# Tuning a minibinder against bacterial ribosomal protein bL17

The target was bL17, a protein of the bacterial large ribosomal subunit: MRHRVKMRKLKRPTPHRLALLRQLACDLILSGKIETTTAKAKELRRFVEKLITKAKEFDPNNTKSPQSINSARYIFSFLQNKKAVKKLLEEITPKFKDRPGGYIRIIKLYQRAGDSAQKSIITFVN

The starting design was an 89-residue minibinder: EELEELKEILKDFKEAEIEFDDDDDTIIIALSYGGKMLVFLHLNKKTQQILIASAPGGASIPFEKENYEKIKEIIREQFDKIKKELENQ

The binder laid its β-strands across a site made of helices and loops. There the target offered hydrophobic side chains (Phe58, Ile69, Phe76 and Val85), a largely polar loop from Pro60 to Lys64, the basic residues Arg73, Lys82, Lys83 and Lys86, and the acidic Glu90.

All structures and binding outcomes here were computational predictions, and none was measured.

## 1. L51T and S60A

The variant carrying L51T and S60A was predicted to bind far more weakly than the starting design, which remained the incumbent, or best design so far. Binder Leu51 had rested against target Phe58 and Ile69, while binder Ser60 had hydrogen-bonded to target Thr63. No reliable pose emerged, so lost hydrophobic bulk and a missing hydroxyl were both possible causes.

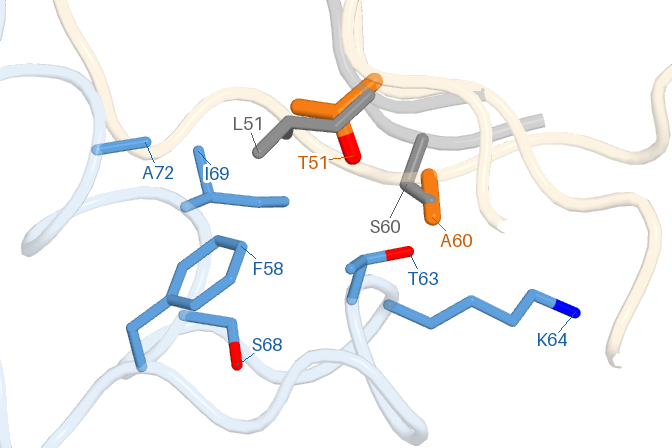
L51T and S60A are laid onto the earlier pose, with old side chains gray, new ones orange, and target residues, including Phe58, Thr63 and Ile69, blue. Throughout, dashed lines are the polar contacts of just the one model drawn; the discussion ignores those that don't recur across predictions.

## 2. H42Y

With H42Y, the design was predicted to bind more tightly and became the incumbent. The histidine on the binder's third strand had touched target Phe58. Tyrosine kept that contact and also reached target Pro60, while binder Ser60 gained packing against target Thr63. The larger ring probably covered this loop more fully.

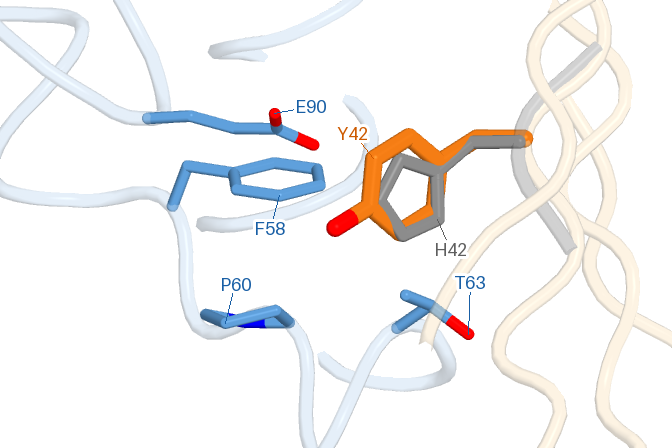
H42Y is shown with target Phe58, Pro60, Thr63 and Glu90.

## 3. N44L

Predicted binding became far weaker with N44L, which was dropped. Binder Asn44, also on the third strand, had hydrogen-bonded to target Asn61 and the backbone of target Pro60. A leucine side chain can make neither bond, which may explain why the variant could not be placed with confidence.

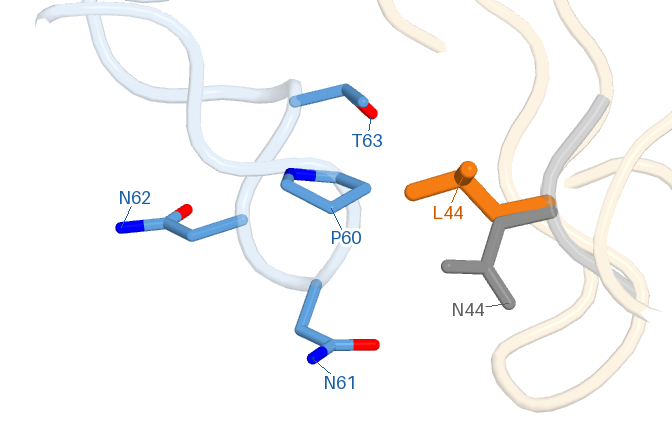
N44L is overlaid on the earlier pose beside target Pro60, Asn61 and Thr63.

## 4. L51A

L51A was predicted to bind far more weakly than the incumbent. Leu51, on the binder's fourth strand, had been lying against target Thr63 and Ile69. No dependable complex was obtained, but alanine's lone methyl group was probably too short to fill that space.

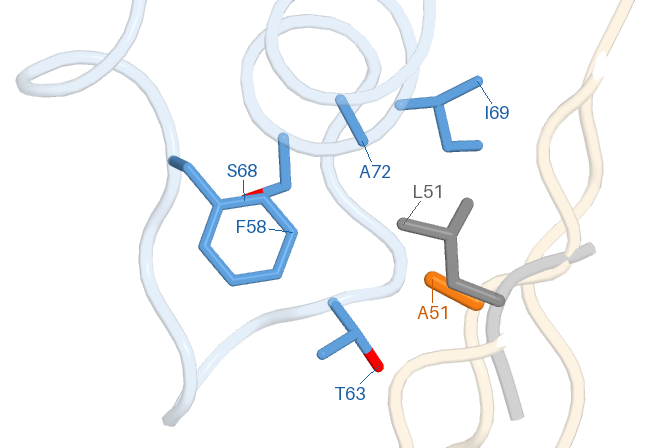
L51A appears among target Phe58, Thr63, Ile69 and Ala72.

## 5. K36T and M37W

Combining K36T with M37W gave much weaker predicted binding. On the third strand, binder Lys36 had only grazed target Gln80, and threonine made no lasting contact. Binder Trp37 kept methionine's packing against target Phe76, Gln80, Asn81 and Lys82, but lost the backbone hydrogen bond to Gln80. Binder Asp21 and Ala30 also lost their salt bridge and packing, respectively, with Lys82, suggesting that the bulky indole disturbed its surroundings.

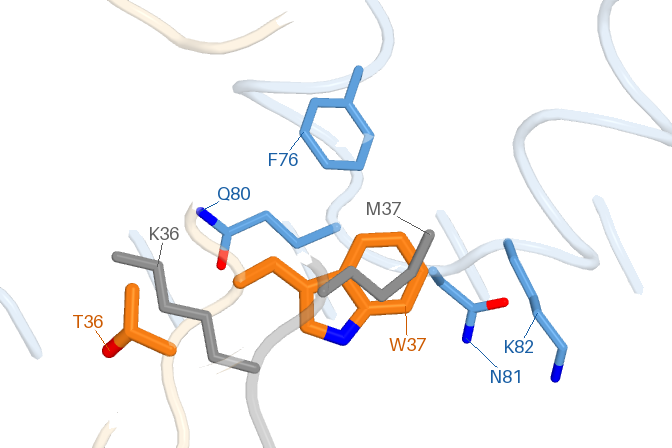
M37W and K36T are shown with target Phe76, Gln80, Asn81 and Lys82.

## 6. L38V and Q49R

The pair L38V and Q49R was predicted to bind far more weakly. Valine gave up binder Leu38's faint contact with target Phe76, while binder Arg49, on the fourth strand, lay against target Lys64 as glutamine had. Binder Ser60 lost its packing with target Thr63. Repulsion between arginine and lysine may have contributed, though these modest contact changes did not explain so large a drop.

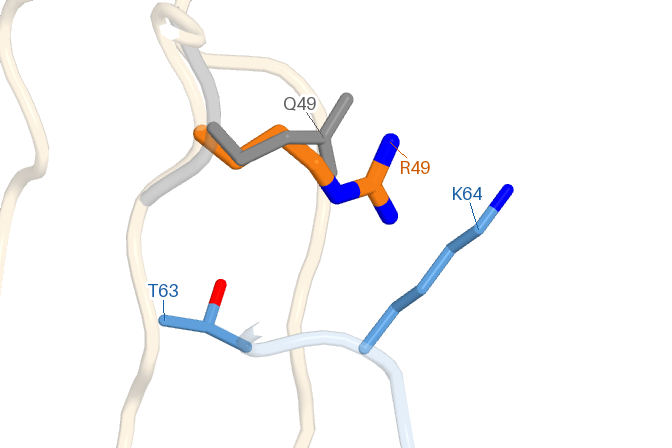
Q49R is shown beside target Thr63 and Lys64.

## 7. K36E

K36E left predicted binding about the same and was not carried forward. Lysine and glutamate at binder position 36 each just brushed target Gln80. Tolerance of a charge reversal suggested that this side chain contributed little to the interface.

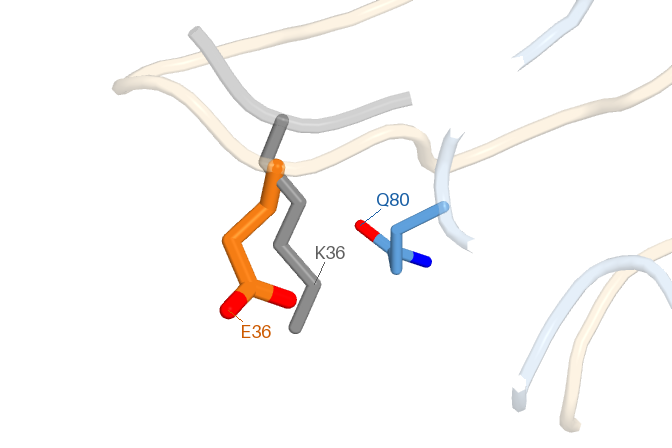
K36E appears next to target Gln80.

## 8. L51V and A55G

Together, L51V and A55G weakened predicted binding greatly. Binder Val51 still touched target Thr63 but no longer reached Ile69, whereas Gly55, in a binder loop, preserved the backbone hydrogen bond to target Arg73. Despite some new contacts elsewhere, binder Tyr42 lost target Pro60 and binder Asn44 lost its bond to target Asn61. A side chain too short at position 51 would fit variants 1 and 4, although glycine's flexibility may also have mattered.

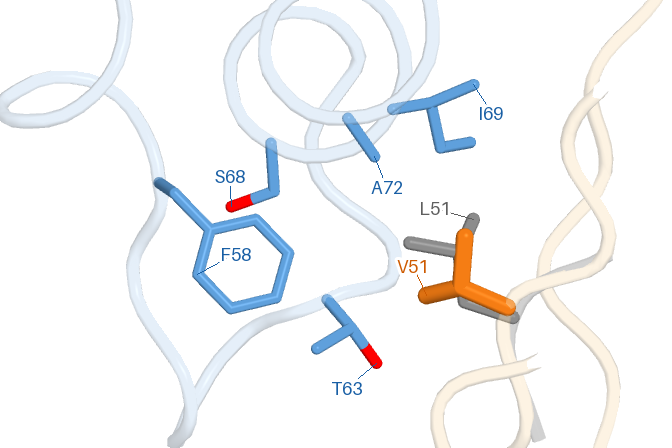
L51V is shown among target Phe58, Thr63, Ile69 and Ala72.

## 9. G34K and M37E

The variant with G34K and M37E was predicted to bind more tightly, and both substitutions joined H42Y in the incumbent. Binder loop position 34 made no stable target contact before or after. Binder Glu37 retained packing against target Phe76, Gln80 and Asn81, and exchanged the backbone bond to Gln80 for a hydrogen bond to the backbone of target Lys82. An acidic side chain plausibly suited this lysine-rich region, though neither substitution was tested alone.

Contacts shifted elsewhere too. Binder Gly57 gained a backbone hydrogen bond to target Arg73, while losses included binder Asp21's salt bridge to target Lys82. In this incumbent, binder Tyr42 lay against target Phe58, Thr63 and Glu90 and hydrogen-bonded to that glutamate.

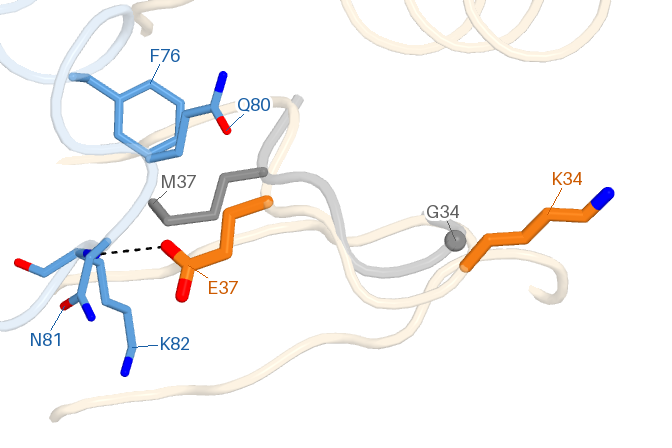
M37E and G34K are shown with target Phe76, Gln80, Asn81 and Lys82.

## 10. S54D and G58Y

Adding S54D and G58Y produced a design predicted to bind far more weakly than the new incumbent. The backbone of binder Ser54 had bonded to target Arg73, and binder Gly58, on the fifth strand, had lightly touched target Ile69 and Arg73. Tyrosine may have lacked room where glycine fitted, but without a trustworthy pose the cause stayed open.

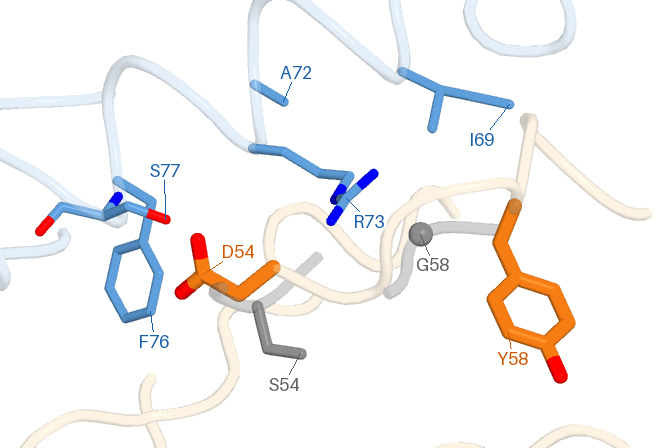
S54D and G58Y are laid onto the earlier pose near target Ile69, Arg73 and Phe76.

## 11. D23W and Y42K

Predicted binding fell sharply with D23W and Y42K, and no convincing complex emerged. Tryptophan removed the charge with which Asp23, on the binder's first strand, had paired with target Lys86. Lysine removed the binder ring that had covered target Phe58. Either loss could have been responsible.

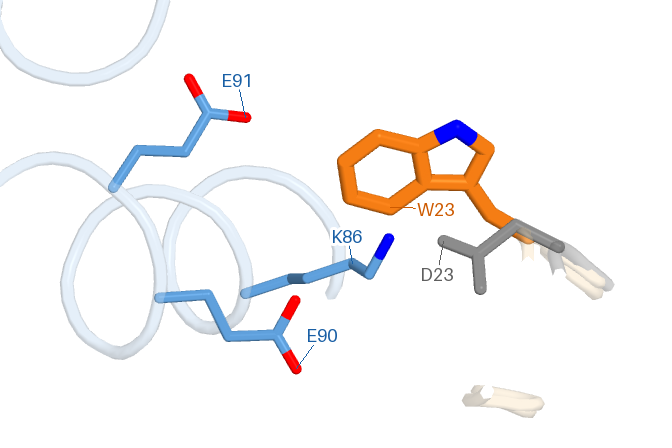
D23W is overlaid on the earlier pose beside target Lys86, Glu90 and Glu91.

## 12. E37R and F40Y

E37R with F40Y was predicted to bind far more weakly, and its placement was uncertain. Arginine put a positive charge where binder Glu37 had bonded to the backbone of target Lys82. Tyrosine added a hydroxyl to binder Phe40, a third-strand ring nestled against target Phe76, Lys82 and Val85. Charge repulsion and burial of a polar group were both plausible costs.

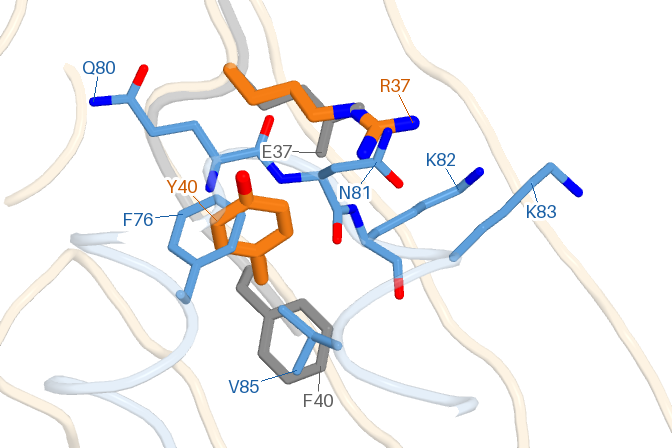
E37R and F40Y are superimposed on the earlier pose with target Phe76, Gln80, Lys82 and Val85.

## 13. D22E and G57R

D22E and G57R yielded tighter predicted binding, and both entered the incumbent. Binder position 22 had no persistent target contact with either side chain. Binder Arg57 only skimmed target Arg73, giving up glycine's backbone hydrogen bond, and binder Ser54 lost its bond to the same residue. Meanwhile, binder Asp21 regained its salt bridge to target Lys82, and binder Gln49 regained contact with target Lys64. The benefit may have been indirect, since this mix of gains and losses did not clearly explain it.

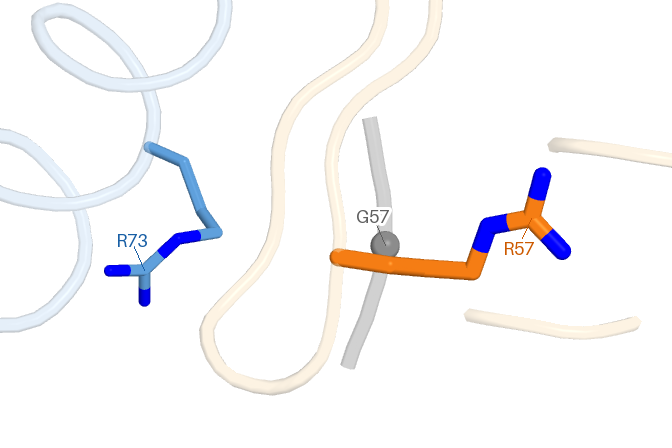
G57R is shown beside target Arg73.

## 14. A30Y and Y42I

The design bearing A30Y and Y42I was predicted to bind far more weakly and had no reliable pose. Ala30, on the binder's second strand, had sat against target Lys82, where tyrosine may have been too large. At binder position 42, isoleucine offered neither a ring for target Phe58 nor a hydroxyl for target Glu90.

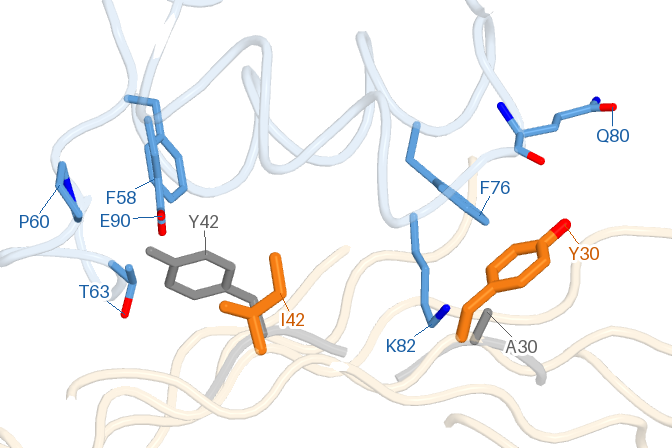
Y42I and A30Y are laid onto the earlier pose near target Phe58, Lys82 and Glu90.

## 15. Y42L and R57G

Much weaker binding was predicted for Y42L with R57G, whose complex could not be modelled confidently. Binder Arg57 had scarcely contacted the target, and earlier incumbents had carried glycine there. Suspicion therefore fell mainly on the loss of binder Tyr42's aromatic packing and hydrogen bond, although the pairing left this unproven.

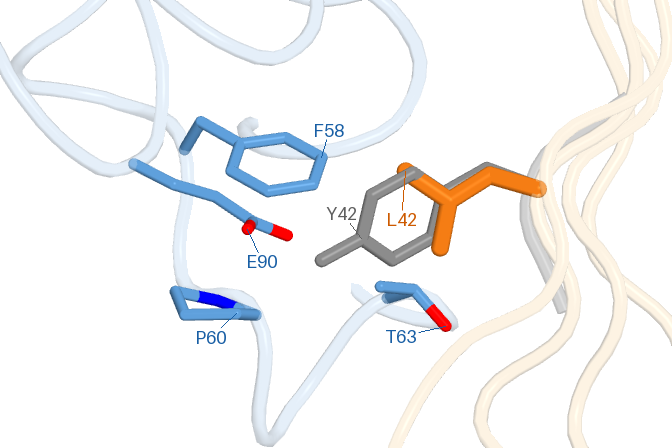
Y42L is overlaid on the earlier pose with target Phe58, Pro60, Thr63 and Glu90.

## 16. D21A and D23E

With D21A and D23E, the binder was predicted to bind far more weakly. Its first-strand Asp21 had formed salt bridges with target Lys82 and Lys83, and its Asp23 with target Lys86. Alanine removed one charge, while the longer glutamate may have moved the other toward the nearby, like-charged target Glu90. No credible pose was available to separate these effects.

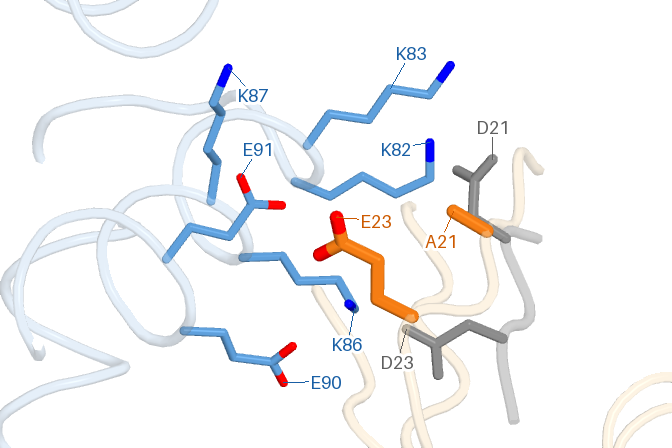
D23E and D21A are superimposed on the earlier pose near target Lys82, Lys83, Lys86 and Glu90.

## 17. Y42F

Y42F was predicted to bind far more weakly than the incumbent and gave no dependable pose. Phenylalanine kept the ring of binder Tyr42 and removed only its hydroxyl. This pointed to the hydrogen bond with target Glu90 as important, consistent with the variants containing lysine, isoleucine or leucine here.

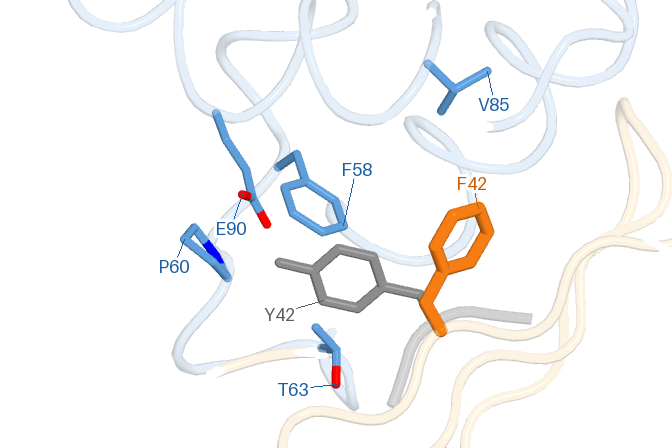
Y42F is laid onto the earlier pose among target Phe58, Thr63, Val85 and Glu90.

## 18. F40I

F40I made predicted binding far weaker, so the incumbent stood. Binder Phe40 had spanned target Phe76, Lys82 and Val85. The variant could not be positioned reliably, but a smaller, β-branched side chain probably could not replace the ring's broad, flat surface.

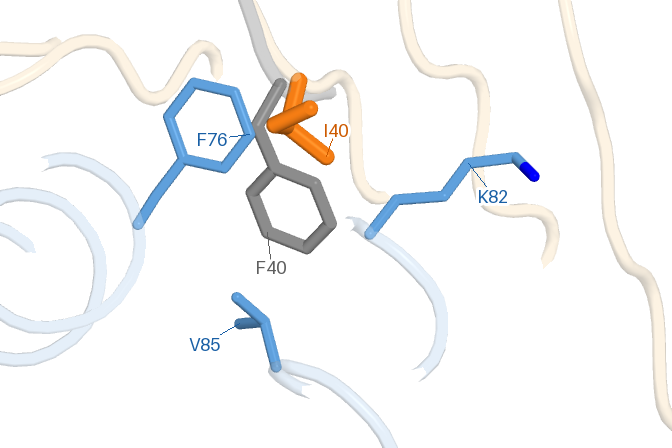
F40I is overlaid on the earlier pose with target Phe76, Lys82 and Val85.

## What the target wants from a binder

The best design was variant 13, carrying D22E, G34K, M37E, H42Y and G57R. It was predicted to bind far more tightly than the starting design, with a confidently modelled interface.

Its sequence was: EELEELKEILKDFKEAEIEFDEDDDTIIIALSYKGKELVFLYLNKKTQQILIASAPRGASIPFEKENYEKIKEIIREQFDKIKKELENQ

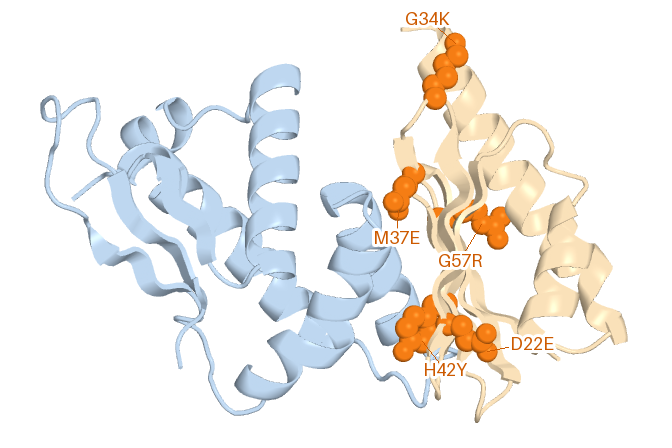
The whole final complex shows the target in pale blue, the binder in pale orange, and side chains that differ from the start as orange spheres.

The predictions favored substantial hydrophobic side chains on the binder's third and fourth strands: Phe40 against target Phe76 and Val85, Leu51 reaching target Ile69, and Tyr42 offering its ring to target Phe58 and its hydroxyl to target Glu90. They also favored polar Asn44 beside the backbone of target Pro60. Single substitutions supported each of these four choices.

Paired substitutions gave less direct support for acidic binder residues near target Lys82, Lys83 and Lys86, namely aspartate at positions 21 and 23 and glutamate at 37. Binder position 36 accepted either charge.

On the binder, the predictions argued against shortening Leu51, removing the ring of Phe40 or the hydroxyl of Tyr42, and making Asn44 hydrophobic. More tentatively, they disfavored large aromatics at positions 23, 30, 37 and 58, and arginine at 37 or 49, close to the target's lysines.